How a modelled antibody Fv was edited against NAD(+) diphosphatase from Ligilactobacillus equi

The target is NAD(+) diphosphatase from Ligilactobacillus equi, possibly only one domain of it.

Target sequence: MRIEKVISMIVVNQQTDEILLIQQYGRKKNILVAGYLYQGENLKTAVKRELAEETGLTPTAIHFNRSKFYQPSNTLMCNFTVVVDGLEDFKVNNEVDRYAWFSRSKAQEAIWPGSLAEEFLLAYLNEKN

The starting design is an antibody Fv, with its VH and VL chains numbered sequentially from the first residue of each: VH: QVQLQQSGAELVKPGASVKLSCKASGYTFMKRFMQWVKQRPGQGLEWIGEIYPLDGATNYNQKFKGKATLTVDTSSSTAYMQLSSLTSEDSAVYYCANMSKDSTYWGQGTTLTVSS VL: DVVMTQTPLSLPVSLGDQASISCRSSQSLLDDDDDNYLHWYLQKPGQSPKLLIYKASNRASGVPDRFSGSGSGTDFTLKISRVEAEDLGVYFCSQSLGDEITFGGGTKLEIK

The two are predicted to dock like this:
Amino acid sequence: MRIEKVISMIVVNQQTDEILLIQQYGRKKNILVAGYLYQGENLKTAVKRELAEETGLTPTAIHFNRSKFYQPSNTLMCNFTVVVDGLEDFKVNNEVDRYAWFSRSKAQEAIWPGSLAEEFLLAYLNEKN
Amino acid sequence: QVQLQQSGAELVKPGASVKLSCKASGYTFMKRFMQWVKQRPGQGLEWIGEIYPLDGATNYNQKFKGKATLTVDTSSSTAYMQLSSLTSEDSAVYYCANMSKDSTYWGQGTTLTVSS
Amino acid sequence: DVVMTQTPLSLPVSLGDQASISCRSSQSLLDDDDDNYLHWYLQKPGQSPKLLIYKASNRASGVPDRFSGSGSGTDFTLKISRVEAEDLGVYFCSQSLGDEITFGGGTKLEIK
């Protein structure tokens, strides 16, 4: 039985304490930066790679939050908090349509309702209270 | 090249269920939303819903809640749609699609016939 | 739900004519960045739909320049400057701004 491995990240702007949400592939749905873990790849290496590919940003800190096995897609999801200095310009790939920084309360309102991204975000916000 | 290959035609009896498949290739499967669309003969298009394969998050047309169930298997790059409690109104061609802003890809369609 | 209304339902034309198809939405399709999430598709007989115009006015790759889209907010128009035989089929508008994607009822372009 093969399990896919995925990383996702709560990207925090060090200057503003805001959270990054993105929209991809023509849908107006706010989601987290995420991607596959490649065969033999270290988790933090995958986080750095996906952040750079989708946003052009460089992390100043990476912290593991939690993991969840999502049975409907047979996927192990590993969620991280990723701090960026907030001074770099975005350099997005052609997959990302839009990105924006949201305050903590606005991020909770804006994220796709019922998604795993929402679940991870709410868990993050609850722990930081 | 992006390709969406759908499963073959189905002939089923009323009250049964069916599971249609859509195998994707040529792109990063988990990151593209997969939409499903219904078209009855000589009629327009109805969006059934979508799934985000990475997250498993779904969004359904209210009309199809309880009728359609969308799933994925990311390891095989395959999306599925199960249709339950079939009636003659479910007879249609069903498409899977990636409906991106500047590029779209549609499967070839699967014809479902519900006949007593 | 965003309701999409297309007119006319059937558009008979002669080859070489200009054709114009209207699409109206029940809500504005203009987002915060002034993009209109309105798209046009053509479905030729026996084929899957194909994208013609995205975000109201942008031609998809490989679409002839005789196709043009215009409009904003709730009112949109697809124009074909010189209809050719290969343009025959059913045209659909679609919106993707709302939570659910919806389609117009279609406009059949046919030779009179």

Every structure and every effect described here was computed by a model, and none has been checked at the bench.

The first step made one edit to the starting design, which served as the first running best: D33G in VL. The binder bearing D33G was predicted to stick to the target about as well as the running best, which stayed as it was. VL Asp33 sits in CDR-L1, where its negative charge formed a salt bridge with target Arg98. Glycine has no side chain to do this, and that contact all but vanished. Nearby, the backbone of VL Gly98 gained an H-bond to target Arg27. Perhaps the salt bridge added little because other acids surround Asp33 in the loop.

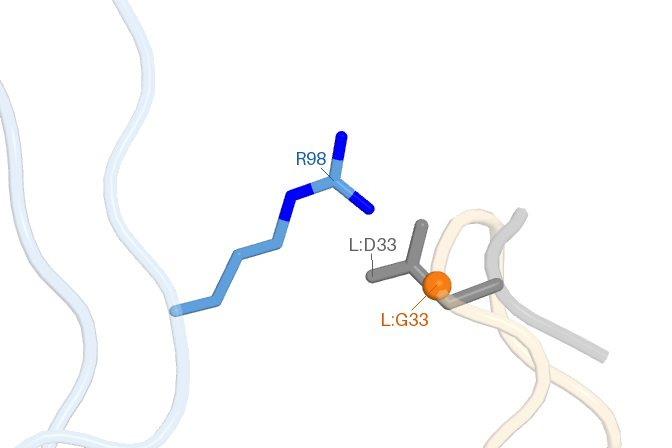
Close-up of D33G in VL near target Arg98, with the old side chain in gray, the new one in orange and the target's residue in blue. Here and below, any dashes link polar atoms that lie close in one sampled model; a bond that most other predictions lack is treated as absent in the text.

The next step paired two CDR-H1 edits in VH, M30F and F33G. Together they were predicted to make binding weaker, and neither was kept. VH Met30 had packed on target Val6, Gly35 and Tyr36; Phe30 kept only Tyr36. VH Phe33 had packed on Arg27, Lys29 and Trp112, and Gly33 reached none of them. VH Lys31 also lost its salt bridge with target Glu50. Removing a large aromatic side chain probably hurt, but the pairing leaves each edit's share unknown.

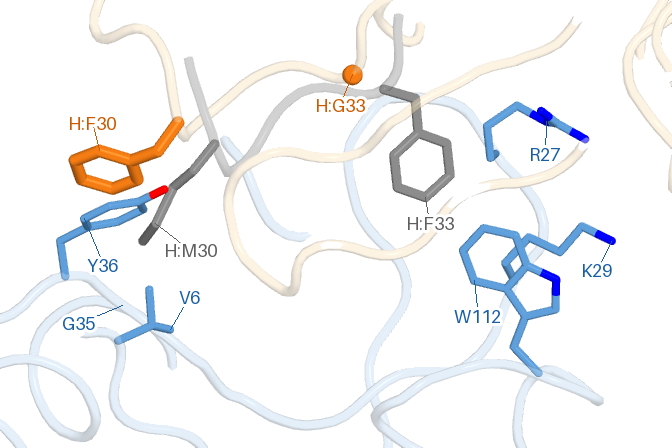
Close-up of M30F and F33G in VH, with target Val6, Arg27, Lys29, Gly35, Tyr36 and Trp112.

Next came D55N in VH, in CDR-H2. Checked in silico, D55N looked like a large downgrade, so Asp55 stayed. Its side chain had H-bonded to the backbone of target Leu116 and Ala117 while packing on Ser115 and Leu116. The model could not place Asn55 reliably, so its new contacts cannot be read. Asparagine is close to aspartate in size but carries no charge, which suggests that the negative charge matters here.

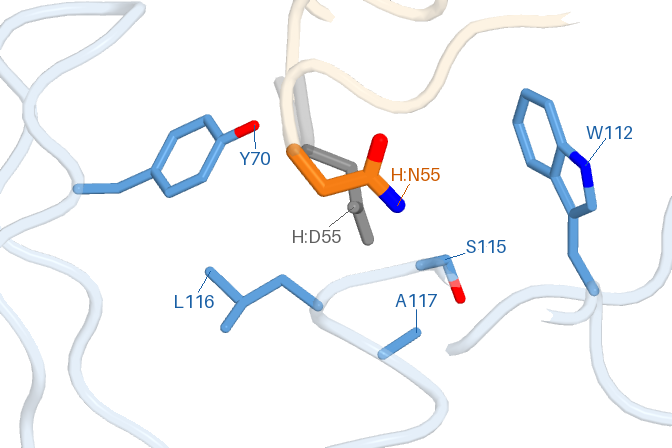
Close-up of D55N in VH, with target Tyr70, Trp112, Ser115, Leu116 and Ala117.

Two VH edits followed together: G56L in CDR-H2 and K101R in CDR-H3. Provided both were present, the binder's hold on the target was predicted to stay about the same, and the running best did not change. Leu56 packed on target Tyr70, which Gly56 had hardly met. Arg101 kept the salt bridge that Lys101 had made with target Asp97, and its side chain added an H-bond to the backbone of Asn94. Meanwhile, VL Asp33 lost its salt bridge with Arg98. The new contacts brought no visible benefit, and the contacts alone do not show why.

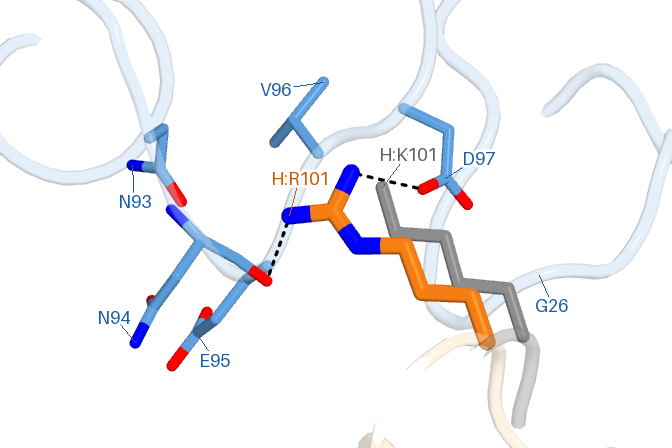
Close-up of K101R in VH, from the design that also carried G56L, with target Gly26, Asn93, Asn94, Glu95, Val96 and Asp97.

K101R in VH was then tried alone. The thing to know about K101R is that it was predicted to leave the interaction with the target much as it was, and Lys101 remained. Arg101 again held the salt bridge with target Asp97, packed on Asn94 and Asp97, and H-bonded through its side chain to the backbone of Asn93 and Asn94. Lysine and arginine are both positively charged, so either can probably satisfy the acid at Asp97.

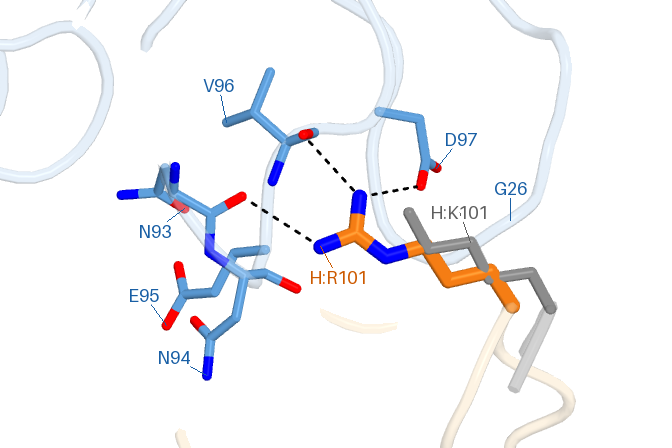
Close-up of K101R in VH as a single edit, with target Gly26, Asn93, Asn94, Glu95, Val96 and Asp97.

The next edit, L54F, was in CDR-H2 of VH. The binder bearing L54F was predicted to stick to the target far worse than the running best, and the edit was dropped. Leu54 had packed on target Val6 and Ala34, two small nonpolar residues. Phe54 had no dependable placement in the model. Phenylalanine is nonpolar too, so its greater bulk is the likelier problem.

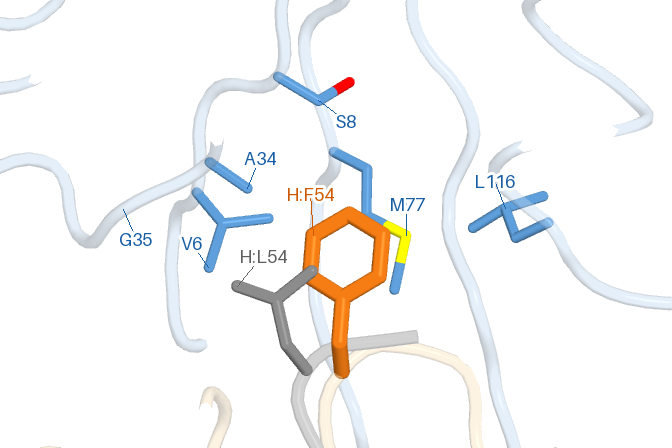
Close-up of L54F in VH, with target Val6, Ser8, Ala34, Gly35, Met77 and Leu116.

K31F in VH came next, in CDR-H1. It was predicted to make binding much weaker, and Lys31 was retained. Lys31 had formed salt bridges with three target acids, Glu50, Glu54 and Glu95. Phe31 instead packed on Val6, Ala34, Gly35 and Tyr36. VH Leu54 lost its packing on Ala34, and VH Asp55 lost its H-bond to the backbone of Ala117. Phe31 was well supplied with contacts, so the likely cost was the positive charge that had answered those acids.

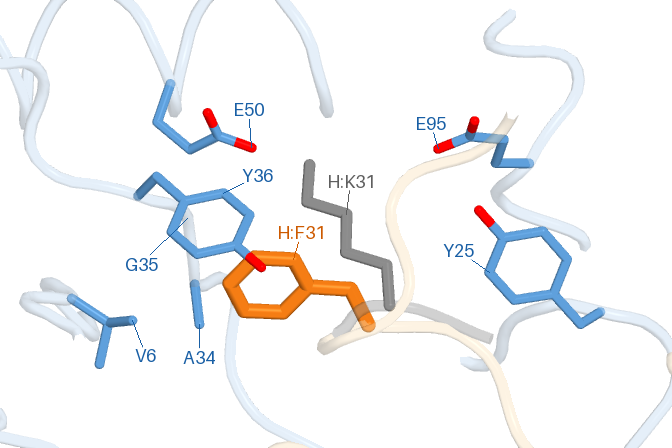
Close-up of K31F in VH, with target Val6, Tyr25, Ala34, Gly35, Tyr36, Glu50 and Glu95.

VH position 54 was then revisited with L54Y. Checked in silico, L54Y looked like a large downgrade, and the running best kept Leu54. The leucine's packing on target Val6 and Ala34 was again the contact at stake, and Tyr54 could not be placed with confidence. Tyrosine is both bulkier than leucine and more polar, either of which may suit this nonpolar spot poorly.

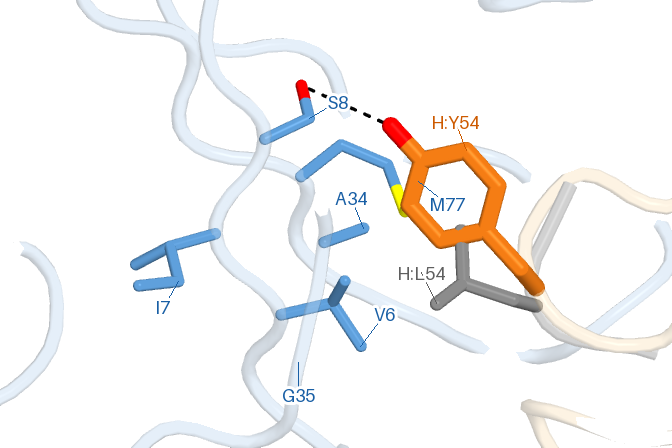
Close-up of L54Y in VH, with target Val6, Ile7, Ser8, Ala34, Gly35 and Met77.

The following step joined K31Y in VH with D99Y in VL. Provided both edits were present, the binder's hold on the target was predicted to loosen greatly, and both were discarded. VH Lys31 had its salt bridges with target Glu50, Glu54 and Glu95. VL Asp99, in CDR-L3, had a salt bridge with Lys29 and a backbone H-bond to Arg27. Neither tyrosine had a trustworthy position in the model. Both edits replaced a charge that had faced its opposite, a plausible reason for the loss, though the two cannot be separated.

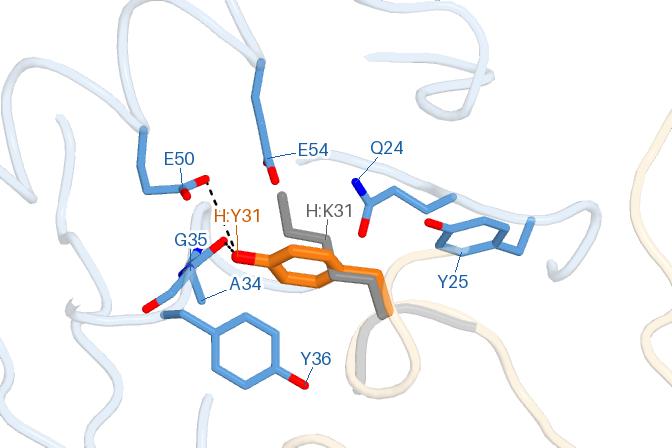
Close-up of K31Y in VH, from the design that also carried D99Y in VL, with target Gln24, Tyr25, Ala34, Gly35, Tyr36, Glu50 and Glu54.

Y37S in VL, in CDR-L1, was next. The thing to know about Y37S is that it was predicted to leave the interaction with the target about the same, and Tyr37 stayed. Tyr37 had packed on target Lys28, while the much smaller Ser37 scarcely met it. The tyrosine's packing was therefore probably worth little in this design.

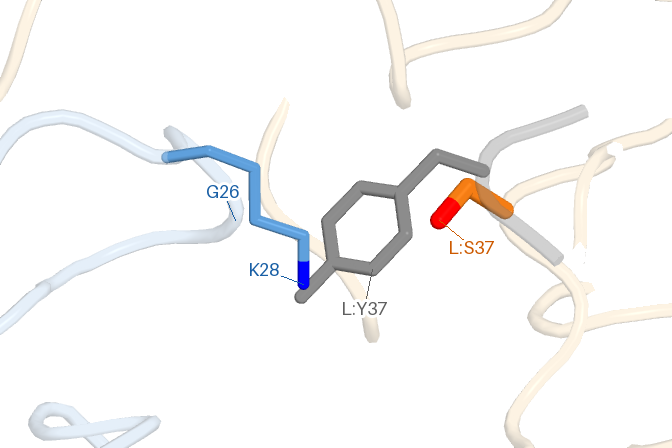
Close-up of Y37S in VL, with target Gly26 and Lys28.

The next step returned to VH position 55 with D55T. The binder bearing D55T was predicted to stick to the target far worse than the running best, which kept Asp55. At stake once more were the side chain's H-bonds to the backbone of target Leu116 and Ala117. Thr55 had no reliable placement. Threonine can form H-bonds but is uncharged, which again points to the acid as the useful feature.

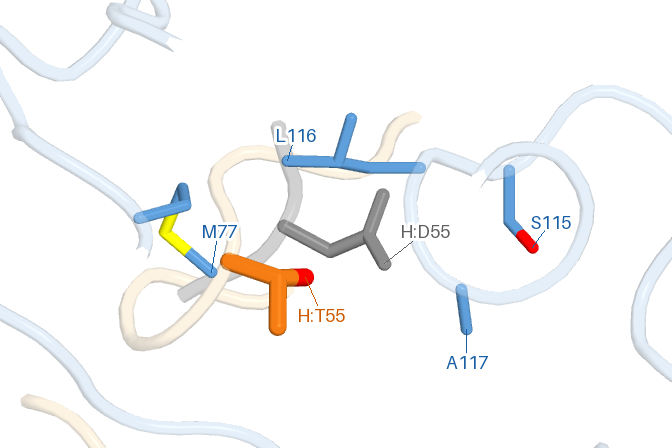
Close-up of D55T in VH, with target Met77, Ser115, Leu116 and Ala117.

Then T28S in VH, in CDR-H1, was combined with Y37W in VL. Together they were predicted to make binding stronger, so both edits were carried forward in a new running best. VH Thr28 had packed on target Tyr36, a contact that Ser28 mostly gave up. VL Trp37 packed on Gly26, where Tyr37 had packed on Lys28. VH Thr74, in the framework, also began packing on Glu4. The larger aromatic surface of tryptophan may have helped, but the pair was not split, so neither edit can claim the gain.

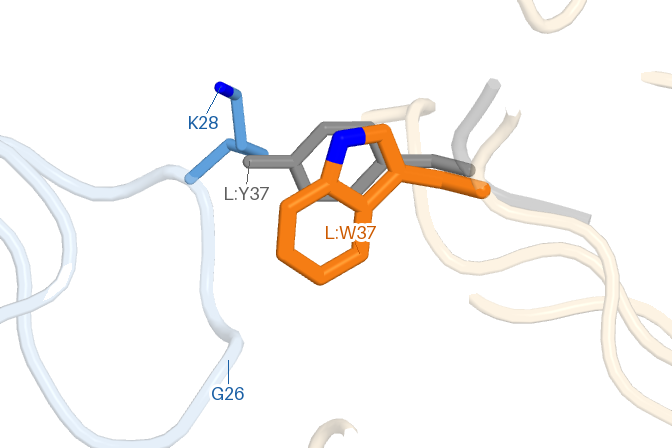
Close-up of Y37W in VL, from the design that also carried T28S in VH, with target Gly26 and Lys28.

From that new running best, the next step tried S28T in VH, restoring the original residue, with W37I in VL. Checked in silico, the pair looked like a downgrade, and Ser28 and Trp37 were kept. VH Thr28 packed on target Tyr36 again, but VL Ile37 had no steady contact with the target, and VH Thr74 lost its packing on Glu4. Isoleucine is smaller than tryptophan and not aromatic, which may explain the lost contact with Gly26, although position 28 changed as well.

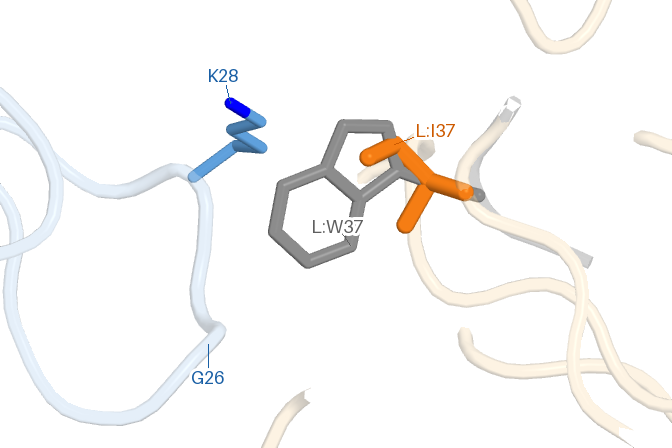
Close-up of W37I in VL, from the design that also carried S28T in VH, with target Gly26 and Lys28.

M99S in VH, in CDR-H3, followed. Provided M99S was present, the binder's hold on the target was predicted to tighten, and the edit was carried forward. Met99 had hardly met target Tyr25, whereas Ser99 packed on it. Around it, VH Arg32 exchanged packing on Tyr25 for a salt bridge with Glu95, and VH Lys31 gained a backbone H-bond to Gln24. VH Phe33 lost its packing on Arg27, and VH Asp55 its packing on Ser115. Perhaps the smaller serine left room for this rearrangement.

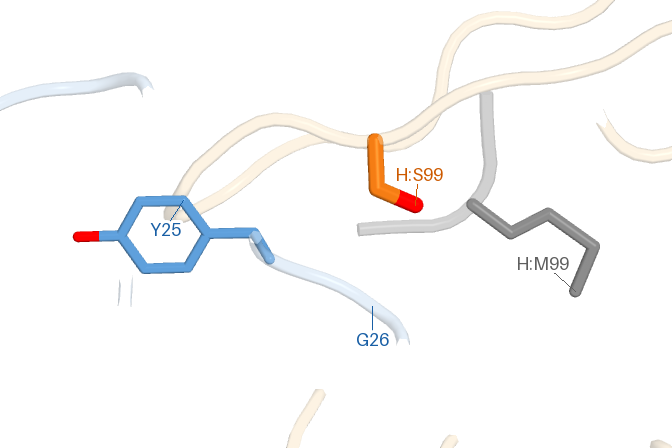
Close-up of M99S in VH, with the old binder laid onto the new pose, near target Tyr25 and Gly26.

The overall best design is therefore the one carrying T28S and M99S in VH and Y37W in VL. It was predicted to bind far better than the starting design, with moderate confidence in its modelled interface: VH: QVQLQQSGAELVKPGASVKLSCKASGYSFMKRFMQWVKQRPGQGLEWIGEIYPLDGATNYNQKFKGKATLTVDTSSSTAYMQLSSLTSEDSAVYYCANSSKDSTYWGQGTTLTVSS VL: DVVMTQTPLSLPVSLGDQASISCRSSQSLLDDDDDNWLHWYLQKPGQSPKLLIYKASNRASGVPDRFSGSGSGTDFTLKISRVEAEDLGVYFCSQSLGDEITFGGGTKLEIK

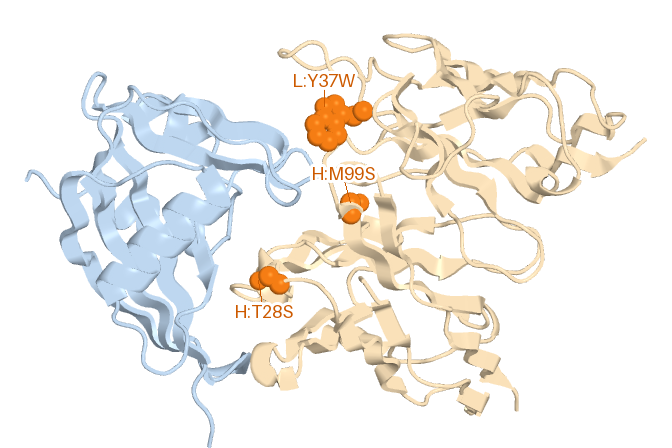
The whole final complex, with the target in pale blue, the binder in pale orange and the side chains that differ from the start as orange spheres.

What does this target want from a binder? The predictions most clearly favor keeping three VH residues. Position 55 wants aspartate, facing the backbone around target Leu116; uncharged asparagine and threonine both fared far worse. Position 54 wants leucine against Val6 and Ala34, and the bulkier phenylalanine and tyrosine are best avoided. Position 31 wants lysine beside the target's glutamates: phenylalanine alone was far worse, and so was tyrosine, though only tested alongside D99Y in VL.

Other preferences are less certain. VH Phe33 appears worth keeping for its packing on Lys29 and Trp112, but its loss was tested only together with M30F. VL Asp99 suits target Lys29, though it too was tested only in a pair. At VL position 37, tryptophan is favored, with doubt: tyrosine and serine ranked alike, and both steps involving tryptophan also changed VH position 28, where the choice between serine and threonine remains unresolved. At VH position 99, small serine is favored over methionine, on the evidence of a single edit.

Some positions are forgiving. VH position 101 accepts lysine or arginine near Asp97, and in the starting design VL Asp33 could become glycine at no clear cost. Leucine at VH position 56 gained a contact but no predicted advantage. Broadly, the predictions favor matching the target's charges with opposite ones and keeping side chains compact where the pocket is small, and they warn against judging an edit by the number of contacts it adds.